The target is a PH domain-containing protein from the Bacteroidota/Chlorobiota group.

Target sequence: MADESEQEYQAWQEDIQYLVDVLKESFESTDASYYQDDLNNILYVELEGLDDYSDEEITEIAKPILEELDLDFEDIFLLPKNV

Starting nanobody sequence, numbered sequentially along the chain: EVQLVESGGGLVQPGRSLTLSCAASGFTVSDYLMGWYRQAPGKQRELVALIFGDSIVYADSVKGRFTISRDNAKNSIYLQMNSLRPEDTALYYCAKFRSLSSSGGLVDSYYWGQGTQVTVSS

Predicted complex (target, then binder):
């Protein structure tokens, strides 16, 4: 029971880290991190260099990634880091 | 026109408390992701806290000491800062992210003012 829950949690965390890694690479970011709100099922992703992109560019790059990976979040926010 | 007016900064001794306020006009704060950022001397601006609906997130360095809140009647957000330390010394900025209504959770733009200075020193 506890071992199964821990394995599910680890797999979930690996999926989140994979998403963050793909976003980091796609935005050519030098540093990425995330904050997770489990109660509201929201992910906040900080990406260094994101402030160099327009709203339209961010959507164009990120939307296909978010759709393909299809992680089960209510919302995913992308935020600039170290502005 | 969007405006954010930060206030409540000051000089305080370590271990004391301050409350920062951010009065917003030109939009409804409860419809947007809002946050507090800070910039210490010689450093880049960093995230302190975020609020969106019932979702609240804190930077690790302030967890348990700072509390973000929203007052919809006053169209304002607040940052309660307890157990202040010298490393909390910074210019604190209120931030508004653009609307999420049509695109979901993608945000890249900030609106913020001139900030309010917090100095923690003996």
């Amino acid at each position: 029971m506890a071992d199964e829950s821990e394995q599910e949690y680890q797999a979930w965390q690996e999926d989140i880290q994979y998403l963050v890694d793909v976003l980091k690479e796609s935005f050519e970011s030098t540093d990425a991190s995330y904050y997770q709100d489990d109660l509201n099922n929201i992910l906040y992703v900080e990406l260094e260099g994101l402030d160099d992109y327009s709203d339209e560019e961010i959507t164009e790059i990120a939307k296909p990634i978010l759709e393909e990976l299809d992680l089960d979040f209510e919302d995913i926010f992308l935020l600039p880091k170290n502005v | 026109e969007v405006q954010l007016v930060e206030s409540g900064g000051g000089l305080v001794q370590p271990g004391r408390s301050l409350t920062l306020s951010c009065a917003a006009s030109g939009f409804t704060v409860s419809d947007y992701l809002m946050g507090w950022y800070r910039q210490a001397p010689g450093k880049q601006r960093e995230l302190v806290a975020l609020i969106f609906g019932d979702s609240i997130v804190y930077a690790d360095s302030v967890k348990g000491r700072f509390t973000i809140s929203r007052d919809n009647a006053k169209n304002s957000i607040y940052l309660q800062m307890n157990s202040l330390r010298p490393e909390d010394t910074a210019l604190y900025y209120c931030a508004k992210f653009r609307s999420l209504s049509s695109s979901g959770g993608l945000v890249d733009s900030y609106y913020w003012g001139q900030g309010t200075q917090v100095t923690v020193s003996s």

All structures and binding effects described here are inferred by computation rather than observed in experiments.

In the first trial, G105Y leaves predicted binding to the target essentially unchanged. Gly105, in the binder's CDR3 loop, only grazes the target strand formed by Asp75, Ile76 and Phe77. Tyrosine reaches the target's Leu66, and the binder's backbone at positions 104 and 105 forms hydrogen bonds with the backbone of target Ile76. Added contacts do not necessarily add up to a better interface, and the starting sequence remains the working design.

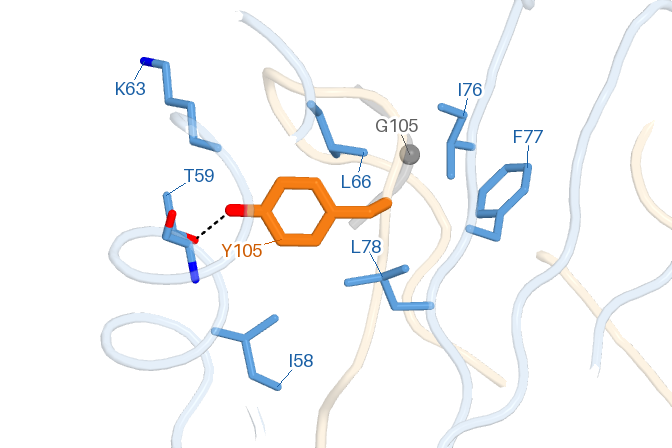
G105Y near target Leu66, Ile76 and Phe77, with the old residue in gray, the new one in orange and the target's residues in blue. Each close-up shows one of several predicted models, with close polar atoms joined by dashes; the discussion ignores those that don't recur across predictions.

Carrying D108R, the complex appears about as stable in the model as it does with the working design. Asp108, also in CDR3, lies against Asp55 and Ile58 on a target helix, which puts two negative charges close together. Arginine might seem the natural remedy, but it merely rests against Asp55 without forming a salt bridge. It also gives up the Ile58 contact and a hydrogen bond to the Asp55 backbone, losses that may cancel any relief from repulsion.

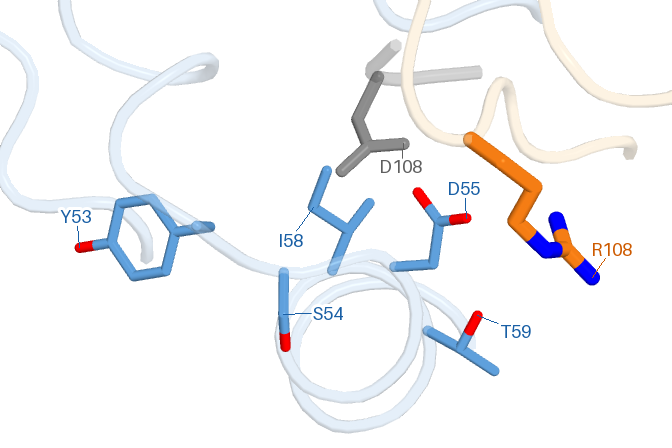
D108R beside target Asp55, Ile58 and Thr59.

By the model's reckoning, the D108S variant is a stronger binder than the working design. Serine also removes the negative charge next to target Asp55, but unlike arginine it forms a hydrogen bond to that residue and stays against Ile58. Nearby, the binder's Gly105 gains a backbone hydrogen bond with target Ile76. Together, the two trials suggest that this spot suits a small hydrogen-bond donor better than a long, oppositely charged side chain. D108S joins the working design.

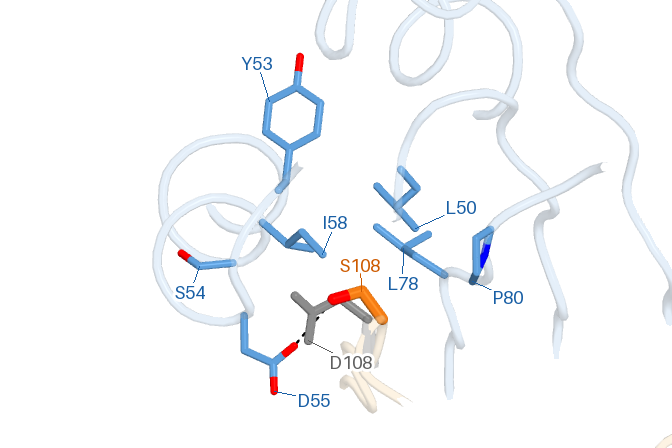
D108S among target Leu50, Asp55 and Ile58.

With A59W, the binder's predicted affinity for the target falls. Ala59 in CDR2 makes only glancing contact with target Tyr35, whereas tryptophan lies against Tyr35 and Glu46 and donates a hydrogen bond to the latter. Across the interface, however, the backbone bond between binder Gly105 and target Ile76 disappears. The large ring may win its local contacts at the expense of the overall fit, and alanine stays.

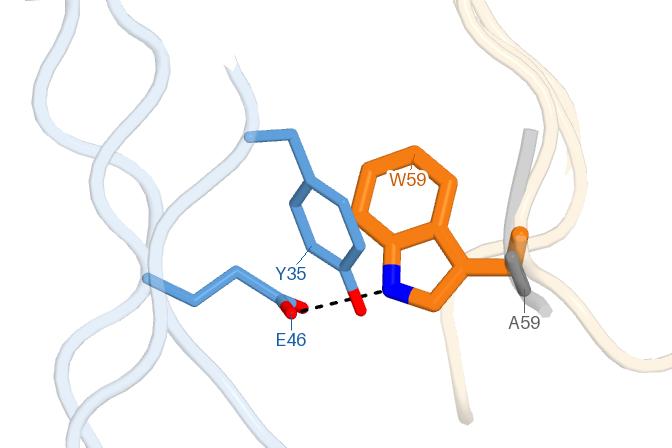
A59W next to target Tyr35 and Glu46.

The binder carrying Y110M is predicted to outperform the working design in binding the target. Tyr110 in CDR3 touches Pro80 and Val83 near the end of the target chain, and methionine keeps only the Pro80 contact. The backbone bond from binder Gly105 to target Ile76 also goes, as does the contact between binder Val107 and target Phe77. These losses do not explain the improvement, though they show that the Gly105 bond is dispensable. Y110M is carried forward alongside D108S.

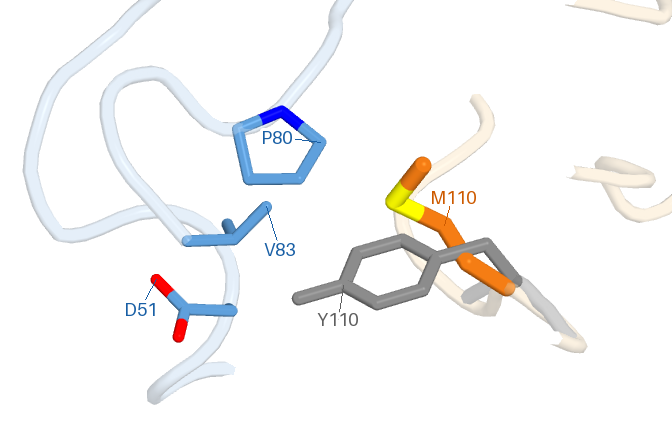
Y110M with target Asp51, Pro80 and Val83.

For modelled binding to the target, V57Y is very harmful. Val57 in CDR2 nestles against two aromatic residues on the target's strands, Tyr35 and Tyr44. The new tyrosine keeps Tyr35 and forms a hydrogen bond to target Glu46, but loses Tyr44. The disturbance spreads: binder Leu33 parts from Tyr44, binder Leu47 parts from Tyr35, and binder Gln44 loses its hydrogen bond to the backbone of target Asn82. Although binder Tyr37 gains a bond to the backbone of target Pro80, the pattern suggests that the ring at position 57 is too large and shifts the binder. Valine is retained.

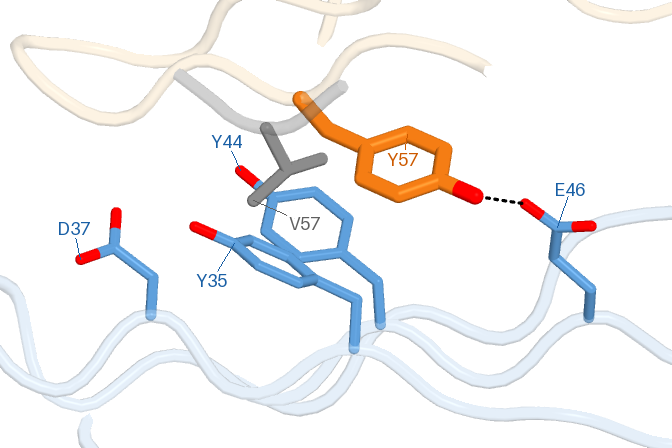
V57Y facing target Tyr35, Tyr44 and Glu46.

L100D makes no appreciable difference to computed binding. Position 100 belongs to CDR3, yet neither leucine nor aspartate holds a lasting contact with the target. That probably explains why even a switch from a hydrophobic side chain to a charged one is tolerated. The working design keeps leucine.

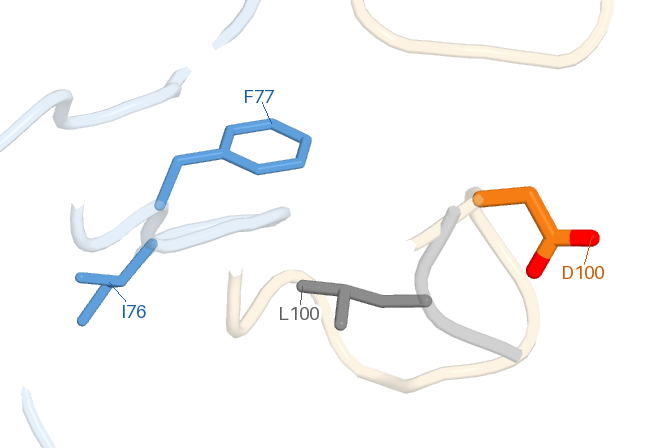
L100D, with target Ile76 and Phe77 in view.

With F52L, the modelled complex appears less stable than that of the working design. Phe52 in CDR2 rests against target Phe77, pairing one aromatic ring with another. Leucine still reaches Phe77, so the difference presumably lies in the quality of the contact. A branched aliphatic side chain offers less surface than a flat ring, and the substitution is set aside.

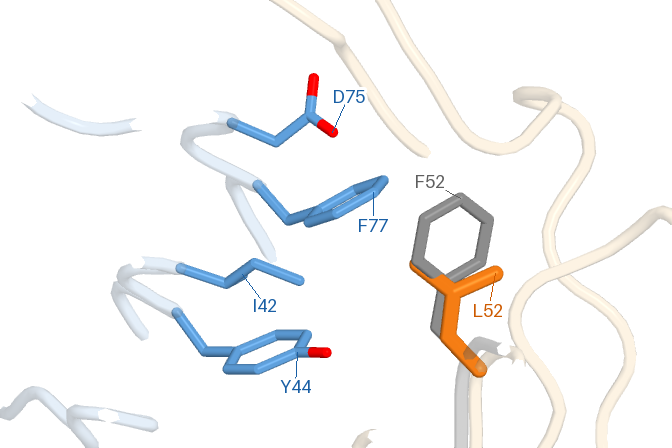
F52L near target Ile42, Tyr44 and Phe77.

The model rates the R98L variant a much weaker binder than the working design. Arg98 in CDR3 forms a salt bridge with target Asp55. Leucine hardly reaches that residue and can offer it neither a charge nor a side-chain hydrogen bond, while binder Tyr37 also loses contact with target Val83. The likely cost is that the carboxylate now has a hydrophobic neighbor where it had a polar partner. Arginine stays.

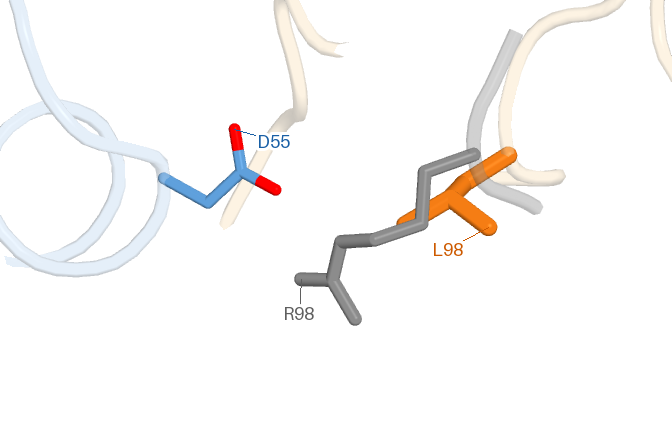
R98L opposite target Asp55.

When the binder is modified through F52T, its expected affinity drops sharply. Threonine still touches target Phe77, as phenylalanine does, and binder Ser108 even gains a hydrogen bond from its backbone to target Asp55. Yet threonine is smaller and more polar than either phenylalanine or leucine. The order of the three residues suggests that broad hydrophobic coverage of Phe77 is what counts, so Phe52 remains in the working design.

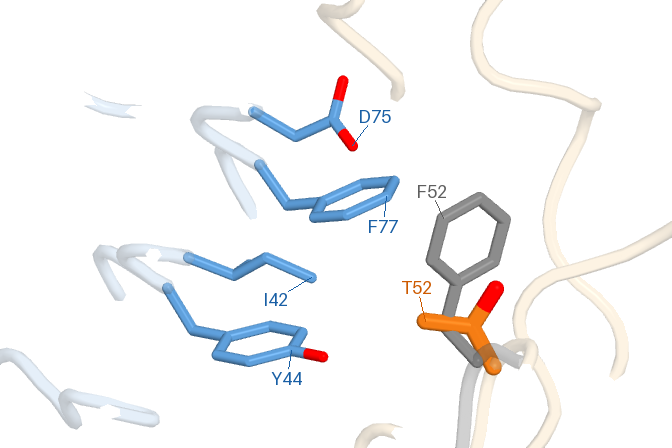
F52T near target Ile42, Tyr44 and Phe77.

Carrying L50M, the binder falls far short of the working design in predicted binding. The binder's Leu50, in CDR2, sits against target Tyr44 and Leu79, and methionine touches the same pair. The only contact lost is between binder Leu47 and target Glu46, which hardly accounts for so large an effect. One possibility is that the site fits leucine's branched shape much better than a longer, more flexible chain. Leucine is kept.

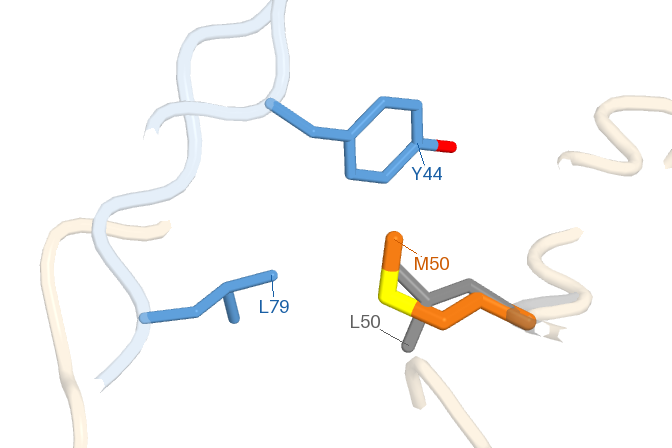
The binder's L50M substitution against target Tyr44 and Leu79.

For predicted binding, I56R is inconsequential. Ile56 in CDR2 only brushes target Asp37, and arginine does no more, forming no salt bridge despite its complementary charge. Binder Phe52 picks up a contact with target Ile42, with no evident benefit. An opposite charge probably needs the right geometry to help, and the working design stays as it is.

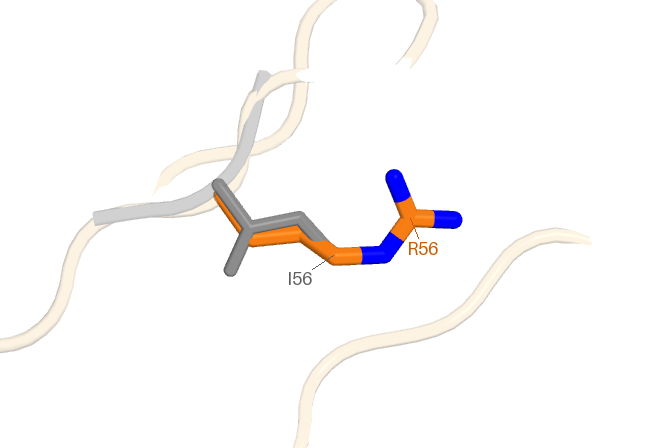
I56R, with no target residue close enough to be drawn.

I56L leaves modelled binding about where it was. Leucine, like isoleucine, makes only marginal contact with target Asp37, and no other contacts change. Since charged and hydrophobic replacements behave alike, this side chain seems to contribute little, even though its neighbors Ser55 and Val57 both engage the target. Isoleucine remains.

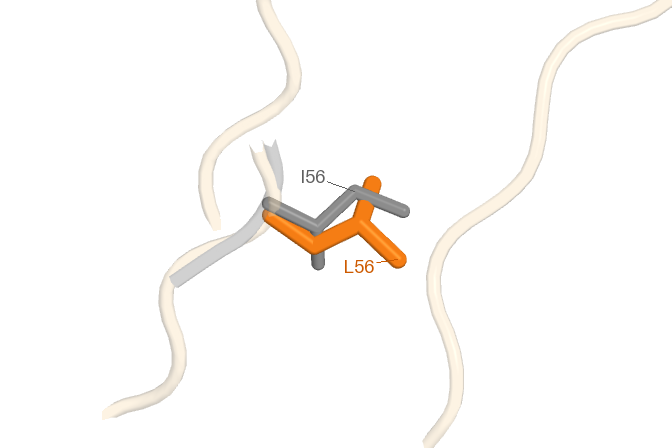
I56L, with no target residue within drawing distance.

Carrying G105R, the complex is computed to be less stable than with the working design. Gly105 now skims target Ile76, Phe77 and Leu78, and arginine keeps only a faint touch on Ile76. Size alone is an unlikely explanation, because tyrosine is tolerated here in the starting sequence. Tyrosine, however, finds new contacts, whereas arginine may bring bulk and charge to a largely hydrophobic patch with nothing in return. Glycine is retained.

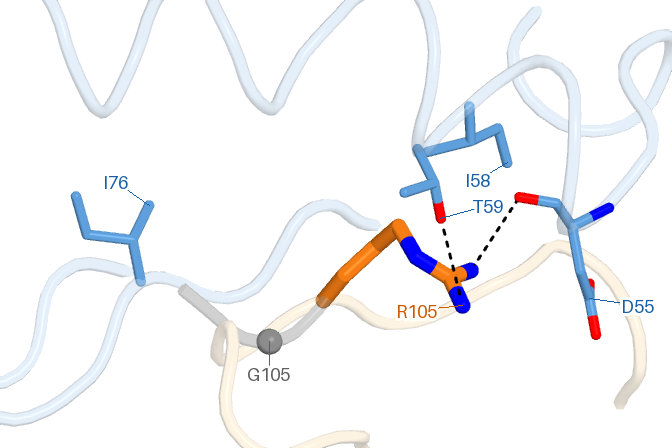
G105R near target Asp55, Ile58, Thr59 and Ile76.

According to the model, the F97W variant binds more weakly than the working design. Phe97 in CDR3 lies against target Leu79, and tryptophan makes the same contact without adding another. The contacts therefore leave the decline unexplained, although the larger ring system may be harder to accommodate. Phenylalanine stays.

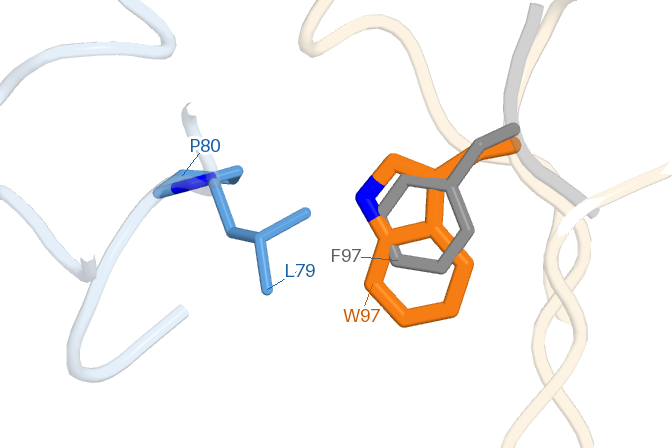
F97W beside target Leu79 and Pro80.

With R98S, the binder's predicted affinity holds steady. The salt bridge from Arg98 to target Asp55 gives way to a hydrogen bond from serine. Set against the heavy loss with leucine, this suggests that position 98 needs a polar partner for Asp55, and that the partner need not be charged. With no gain to carry forward, the working design keeps arginine.

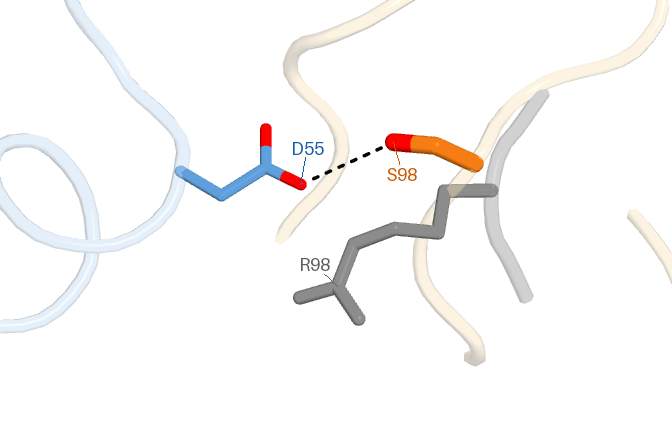
R98S opposite target Asp55.

The best design overall is D108S+Y110M. It is predicted to bind far better than the starting nanobody, although confidence in its modelled interface is only moderate.

Final sequence: EVQLVESGGGLVQPGRSLTLSCAASGFTVSDYLMGWYRQAPGKQRELVALIFGDSIVYADSVKGRFTISRDNAKNSIYLQMNSLRPEDTALYYCAKFRSLSSSGGLVSSMYWGQGTQVTVSS

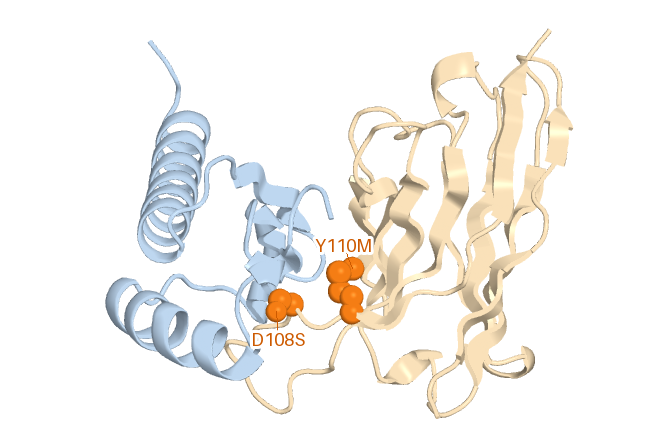
The whole final complex, with the target in pale blue, the binder in pale orange and the side chains of D108S+Y110M as orange spheres.

Against this target, the predictions favor a binder that covers the strand residues Tyr35, Tyr44, Phe77 and Leu79 with closely fitted hydrophobic side chains. On the binder, that means leucine at 50, phenylalanine at 52 and 97, and a compact valine at 57, supported by Leu33 and Leu47. Even conservative replacements can be costly here. Shrinking position 52, enlarging 57, 59 or 97, and placing methionine at 50 are all disfavored.

Around target Asp55, the predictions favor polar partners: serine at binder position 108, and arginine or serine at 98, with Ser109 supplying further hydrogen bonds. Aspartate at 108 and leucine at 98 are best avoided, as is arginine at 105. Against target Pro80, methionine at 110 is preferred to tyrosine, while positions 56 and 100 tolerate the substitutions tried without benefiting from them.

Other binder residues complete the modelled interface, though no trial tests them. Ser55 forms hydrogen bonds with target Asp37 and Tyr44, Leu106 rests against target Ile58, Thr59, Ala62 and Leu78, and the framework residues Tyr37, Gln44, Arg45 and Trp112 hold the target's Asn82 and Val83. Overall, the predictions favor preserving the existing hydrophobic fit and refining CDR3, rather than adding bulk to reach more of the target.